The target was a bacterial DUF1858 domain-containing protein.

Target sequence: MSEINITGDMTTGEVTTRWPKTKEVFSKHFGTGCFTCPAFGGEPISMACTMHSTDVNVFVGELIEAAKKN

Starting nanobody, numbered sequentially along the chain: QVQLQESGGGLVQAGGSLTLSCAVSGLISSTYADGWFRQAPGKEREFVAAIIWRGGTTYYTDSVKGRFTISRDNAKNTVFLQMNSLKPEDTAVYYCAAFVRNSRGSEYGNPFDLYWGQGTQVTVSS

In silico complex, binder last:
Amino acid sequence: MSEINITGDMTTGEVTTRWPKTKEVFSKHFGTGCFTCPAFGGEPISMACTMHSTDVNVFVGELIEAAKKN
Amino acid sequence: QVQLQESGGGLVQAGGSLTLSCAVSGLISSTYADGWFRQAPGKEREFVAAIIWRGGTTYYTDSVKGRFTISRDNAKNTVFLQMNSLKPEDTAVYYCAAFVRNSRGSEYGNPFDLYWGQGTQVTVSS
Repeated sequence: MSEINITGDMTTGEVTTRWPKTKEVFSKHFGTGCFTCPAFGGEPISMACTMHSTDVNVFVGELIEAAKKN
Repeated sequence: QVQLQESGGGLVQAGGSLTLSCAVSGLISSTYADGWFRQAPGKEREFVAAIIWRGGTTYYTDSVKGRFTISRDNAKNTVFLQMNSLKPEDTAVYYCAAFVRNSRGSEYGNPFDLYWGQGTQVTVSS
């Protein structure tokens, strides 16, 4: 019931829409400006991490913890 | 395997323009996106721009927005980086990259393997 399954293959848009608290993790690692980019939301999380030099495993772990706060 | 070959680098004065090209061959059907990264001396390789094959959505690092344009010729499997209003801080080796779906899928946390070209030098003099 409380298990959250977020993977690097999911898109940034589907994760932030389904679990709005995950936006805090995106702001922390990518900056608040990322949400104003017209292209935001269409890319896989793993690709976003590569573009921002962020460890995919660390980032996904933080997303899962943030998603539990919804 | 995907193979990538860059061309178009060179020396240019500040304010000038260059177009980089990257010919992509090999396992093309699994490629999700192409991109450009750069590495200045003493610095880590950094993302510059990417283009998604389906739909053509583009992404840029903040420092190049409005100056660089990535595009792709699907018929020739060639990706381009148009670099305008060049600055000395753009000096770097530019690498073409391909994001290629691996057969292991999302259970490994990163569904893409990155393939790299050999790099092409861009030098912007002040």

All structures and outcomes below were computed, and none has been tested experimentally.

## Round 1: Ile52 and Ser106

In the nanobody, Ile52 (CDR2), which lay against target Met47, was mutated to Arg, and Ser106 (CDR3), which touched target Asp9, to Tyr. The pair was predicted to impair binding, and the starting design remained the reference. The variant could not be placed reliably on the target. Arginine may suit the nonpolar methionine poorly, or tyrosine may be too bulky for its site.

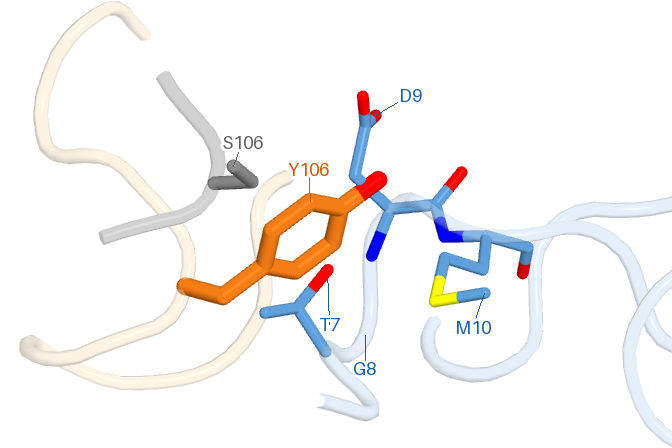
Ser106 to Tyr, overlaid on the earlier pose near target Gly8 and Asp9, with the old side chain gray, the new one orange and target residues blue. Throughout, dashed lines are the polar contacts of just the one model drawn; the text follows the consensus of the predictions, so the two can differ.

## Round 2: Phe99

Phe99 in CDR3, which rested on target Met47 and Thr50, was mutated to Trp. This was predicted to improve binding, and the variant became the reference. Tryptophan kept the same partners, so its larger ring probably covered this part of the target helix more fully.

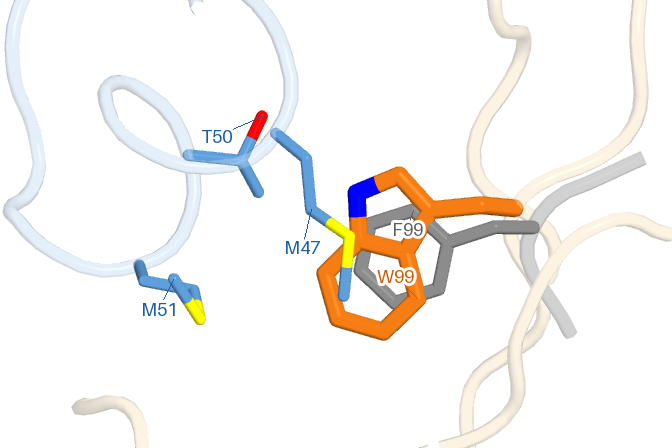
Phe99 to Trp beside target Met47, Thr50 and Met51.

## Round 3: Tyr59 and Asn110

Tyr59 to Gly (CDR2) was combined with Asn110 to Thr (CDR3). The tyrosine touched target Ala39, Glu43 and Met51 and hydrogen-bonded to the Ala39 and Glu43 backbone, while the asparagine contacted target Val56. The calculation strongly disfavored the pair, which was dropped. No reliable pose emerged. Glycine offers neither ring nor hydroxyl, a plausible cause, although the mutations were not separated.

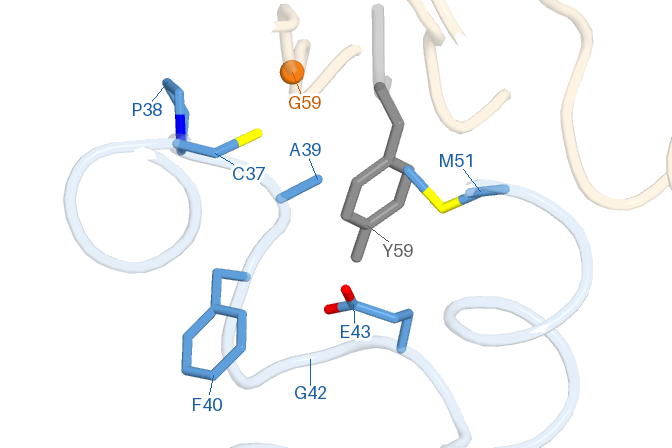
Tyr59 to Gly near target Ala39, Glu43 and Met51.

## Round 4: Tyr59 and Phe112

This round paired Tyr59 to Pro, at the same CDR2 site, with Phe112 to Leu in CDR3, where the ring lay against target Pro44. Binding was predicted to diminish, and the reference stood. The binding mode was uncertain. Both mutations removed aromatic surface, and proline could also have distorted the nanobody's backbone.

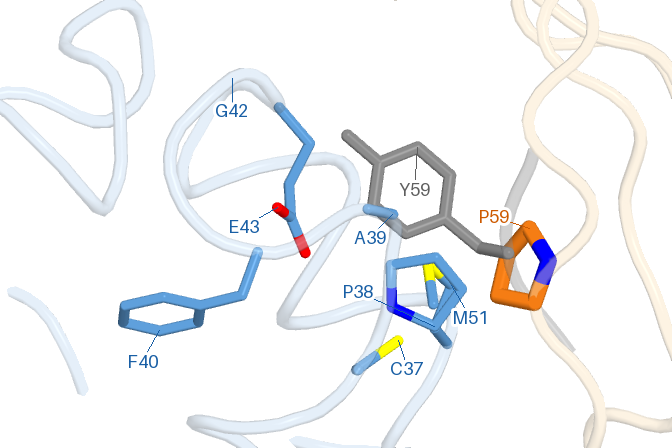
Tyr59 to Pro near target Ala39, Glu43 and Met51.

## Round 5: Tyr108 and Phe112

In CDR3, Tyr108, then touching target Val60 and Ile64, was mutated to His, and Phe112, on target Pro44, to Trp. The combination was predicted to be damaging and was discarded. Without a dependable pose, the cause remained open: histidine is less suited to aliphatic partners, and tryptophan may have been too large beside the proline.

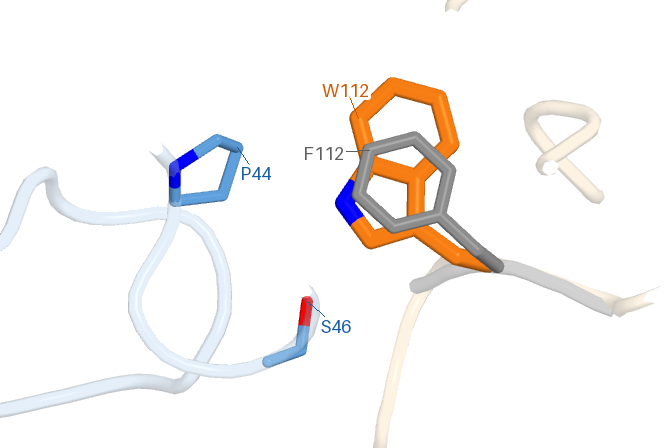
Phe112 to Trp, overlaid on the earlier pose beside target Pro44 and Ser46.

## Round 6: Trp99 and Phe112

Trp99 to Lys accompanied Phe112 to Trp, altering the CDR3 rings on target Met47 and Thr50 and on target Pro44, respectively. Together they were predicted to impair binding severely and were not kept. The model found no convincing pose. Putting a charge in place of the ring covering Met47 was probably costly, though Trp112 may have contributed.

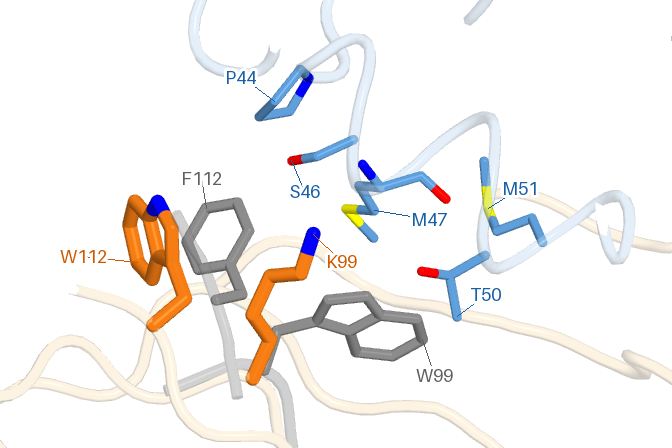
Trp99 to Lys and Phe112 to Trp, overlaid on the earlier pose near target Pro44, Met47 and Thr50.

## Round 7: Glu107

Glu107 in CDR3, which only grazed target Thr7, was mutated to Arg. The charge reversal was predicted to be tolerated, with no clear gain, so the reference was retained. Arginine made no persistent target contact, suggesting that this side chain faced mostly solvent.

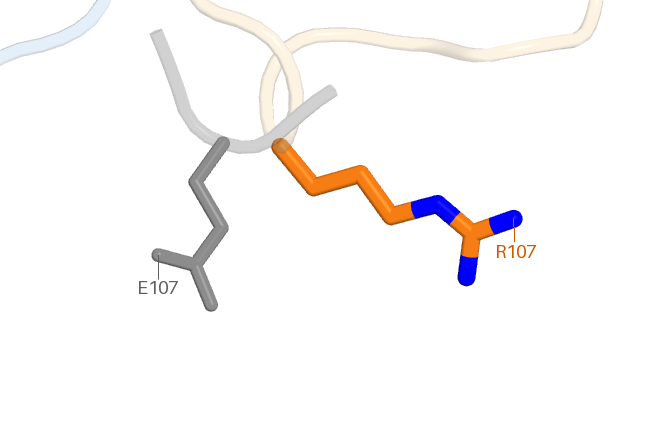
Glu107 to Arg, with no target residue close enough to show.

## Round 8: Tyr59 and Tyr108

Tyr59 to Val altered the CDR2 residue spanning target Ala39, Glu43 and Met51, and Tyr108 to Leu altered the CDR3 residue on target Val60 and Ile64. A large loss of binding was predicted, and neither was carried forward. The variant had no well-defined pose. Like glycine and proline, valine lacks tyrosine's reach and hydroxyl, which may explain why every variant at position 59 fared poorly, though each carried a second mutation.

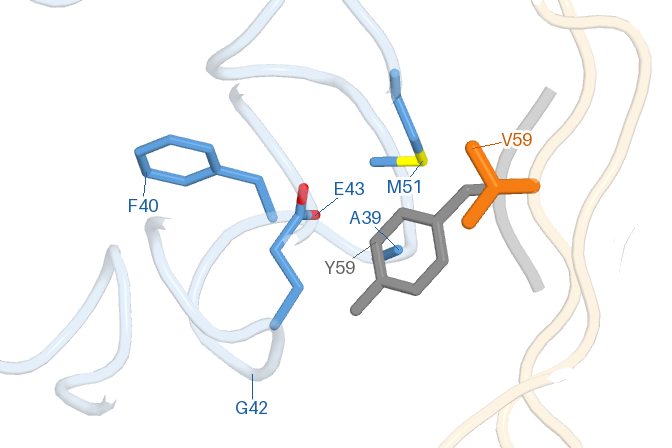
Tyr59 to Val near target Ala39, Glu43 and Met51.

## Round 9: Tyr32 and Pro111

Tyr32 (CDR1), against target Pro44 and Met47, was mutated to Glu, and Pro111 (CDR3), against target Gly8, Asp9 and Ser46, to Ile. Predicted binding was essentially unchanged, and the reference stayed. Glu32 made no lasting contact, and Ile111 kept only target Asp9. Nanobody Phe37 and Trp99 stopped packing against target Thr50, but Trp99 hydrogen-bonded to it and Phe112 reached target Met47, perhaps offsetting the losses.

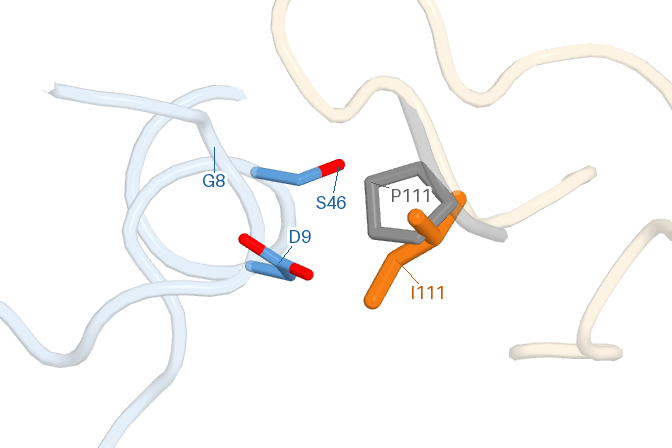
Pro111 to Ile beside target Gly8, Asp9 and Ser46.

## Round 10: Ile52 and Trp99

Ile52 to Asp and Trp99 to Phe changed CDR2 and CDR3 residues that both touched target Met47. The pair was heavily disfavored by the calculation and set aside. No trustworthy pose was obtained. Phe99 undid the gain of round 2, and aspartate probably added a penalty by placing a negative charge beside the methionine and near target Glu43.

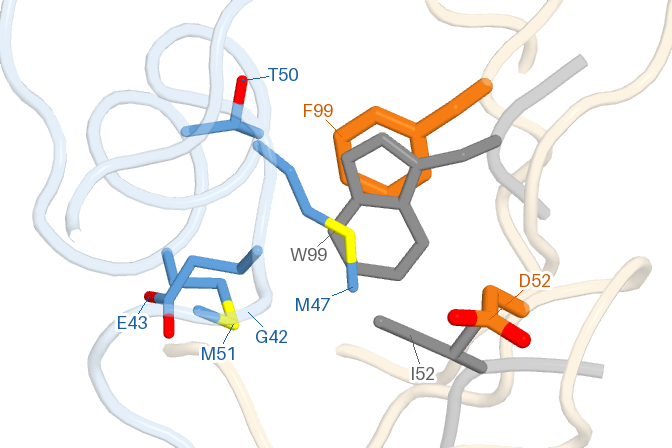
Trp99 to Phe and Ile52 to Asp near target Glu43, Met47 and Thr50.

## Round 11: Glu107

Glu107, at the fringe of target Thr7, was shortened to Asp. The calculation was indifferent to this mutation, which was not adopted. Aspartate held no stable contact, again consistent with an exposed position. Neighboring Tyr108 gained a backbone hydrogen bond with target Gly8, without evident benefit.

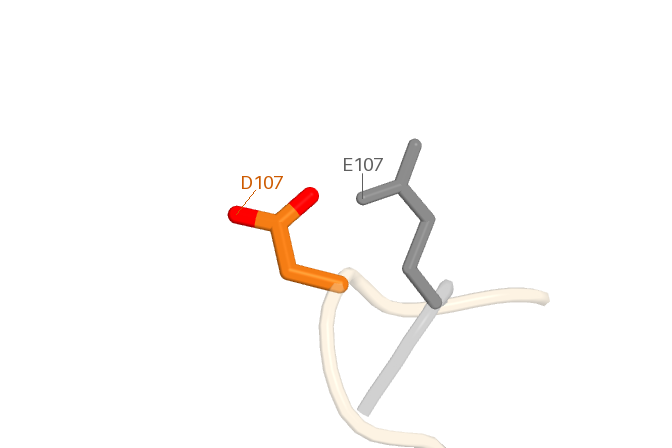
Glu107 to Asp, with no target residue within drawing distance.

## Round 12: Glu107 and Gly109

Glu107 to Arg returned alongside Gly109 to Asn. These CDR3 residues had only brushed the target, the first at Thr7 and the second at Gly8, Val56 and Asn57. The pair was predicted to boost binding and formed the new reference. Asn109 hydrogen-bonded to the target's Gly8 backbone and Asn57 and lay against its Val56 and Val60, while nanobody Asn110 and Pro111 loosened from Val56 and Gly8, respectively. Because Arg107 made no steady contact and had been neutral alone, the gain likely came from Asn109 bridging the target's loop and helix.

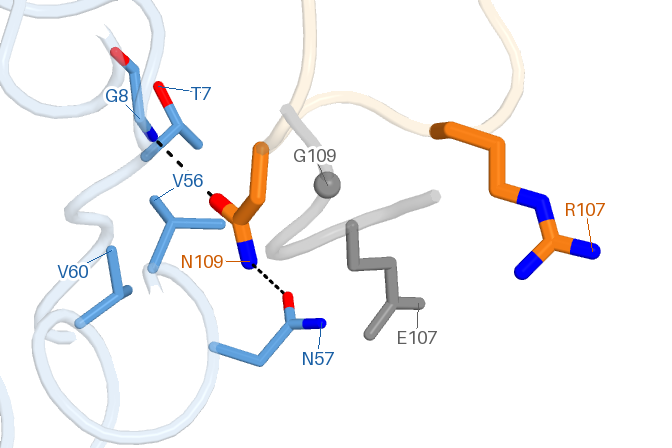
Gly109 to Asn and Glu107 to Arg, with target Gly8, Val56, Asn57 and Val60.

## Round 13: Asn109 and Asn110

Asn109 to Ser, at that bridging site, was combined with Asn110 to Arg, where contact with target Val56 was marginal. The calculation disfavored the variant, and the reference held. Ser109 kept target Val56 and the hydrogen bond to target Asn57 but lost Gly8 and Val60, suggesting that it was too short to span the site. New contacts from Arg110 to Val56, and from nanobody Tyr108 and Pro111 to Gly8, apparently did not compensate.

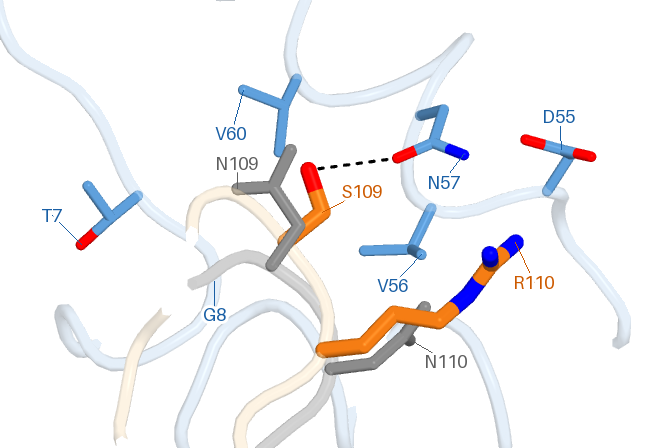
Asn109 to Ser and Asn110 to Arg near target Gly8, Val56, Asn57 and Val60.

## Round 14: Pro111 and Phe112

Pro111, on target Asp9 and Ser46, was mutated to Gln, and Phe112, on target Pro44, to Leu. This was predicted to be highly damaging and was rejected. Leu112 still touched Pro44, but Gln111 traded the proline's contacts for a hydrogen bond to target Asn57. Nanobody Trp99 and Leu114 gained contacts with target Thr50, whereas Phe37 lost Thr50, Thr57 lost target Ala39, and Asn109 lost its bond to target Gly8. Such scattered changes suggested that the whole interface had shifted.

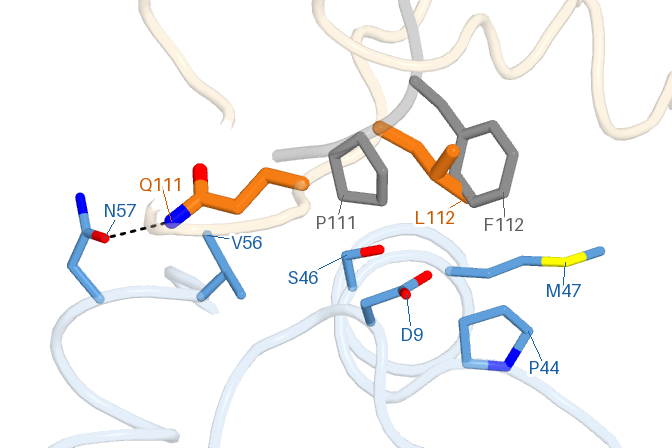
Pro111 to Gln and Phe112 to Leu near target Asp9, Pro44, Ser46 and Asn57.

## Round 15: Thr57 and Tyr108

Nanobody Thr57 (CDR2), which touched target Ala39, was mutated to Asn, and Tyr108 (CDR3), by now only skimming target Thr7 and Gly8, to Lys. The combination was predicted to be advantageous and became the reference. The new asparagine retained Ala39, Lys108 formed a backbone-to-backbone hydrogen bond with target Asp9, and nanobody Ile52 gained contact with target Glu43. Closer seating of the loops or lysine's charge near Asp9 may have helped, but neither mutation was tested alone.

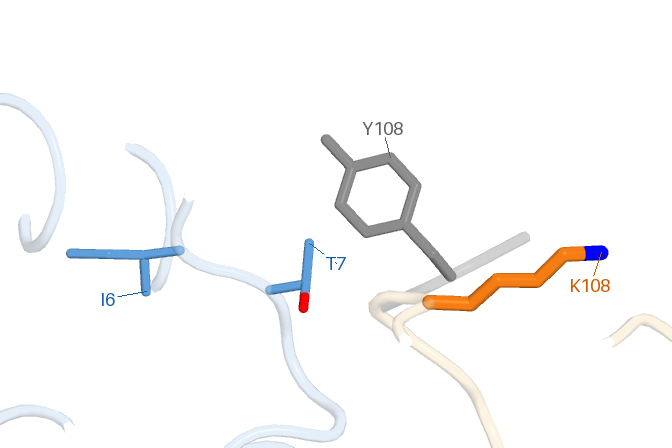
Tyr108 to Lys beside target Ile6 and Thr7.

## Round 16: Asn57 and Asn109

Nanobody Asn57, against target Ala39, was mutated to Ser, and Asn109, linking target Gly8 to the helix at Val56, Asn57 and Val60, to Glu. Binding was predicted to diminish sharply, leaving the reference in place. Ser57 had no consistent contact, and Glu109 merely grazed Gly8. Glutamate is longer than asparagine and cannot donate side-chain hydrogen bonds, which probably broke the bridge, though the lost Ala39 contact may also have mattered.

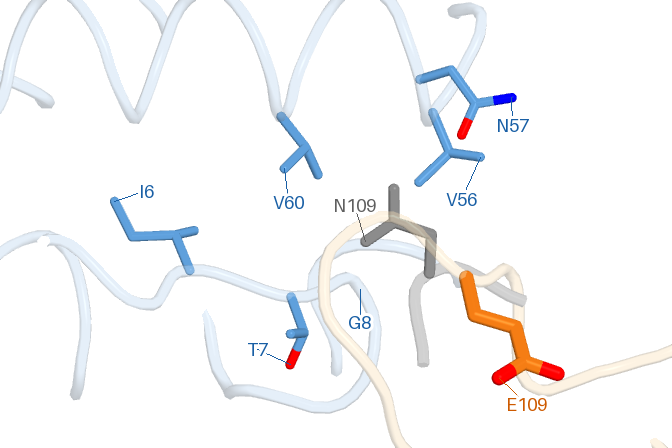
Asn109 to Glu near target Gly8, Val56, Asn57 and Val60.

## The final design

The best design came from round 15 and carried Thr57 to Asn, Phe99 to Trp, Glu107 to Arg, Tyr108 to Lys and Gly109 to Asn. It was predicted to bind far better than the starting nanobody, with a confidently modelled interface.

Final sequence: QVQLQESGGGLVQAGGSLTLSCAVSGLISSTYADGWFRQAPGKEREFVAAIIWRGGNTYYTDSVKGRFTISRDNAKNTVFLQMNSLKPEDTAVYYCAAWVRNSRGSRKNNPFDLYWGQGTQVTVSS

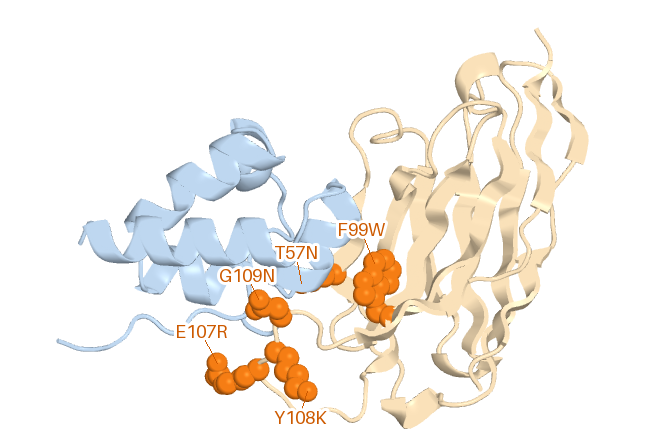
The final complex, with the target pale blue, the nanobody pale orange and the mutated side chains as orange spheres.

## What the predictions favored

The predictions favored nonpolar cover over the target's Met47, Thr50 and Met51, supplied by nanobody Tyr32, Ala33, Phe37, Phe47, Ile52 and Trp99, with tryptophan preferred to phenylalanine at 99. On either side, they favored Tyr59, whose ring and hydroxyl suited the target's Ala39 and Glu43 loop, and Asn109, a neutral amide joining target Gly8 to the helix bearing Val56, Asn57 and Val60. Phe112 on target Pro44 was best left unchanged, and Asn57 with Lys108 was favored as a pair. Nanobody position 107 accepted either charge, and Glu32 with Ile111 was tolerated.

The changes to avoid, all inferred from paired mutations, were charged residues at nanobody positions 52 and 99, loss of the tyrosine at 59, serine or glutamate at 109, glutamine at 111, and leucine or tryptophan at 112.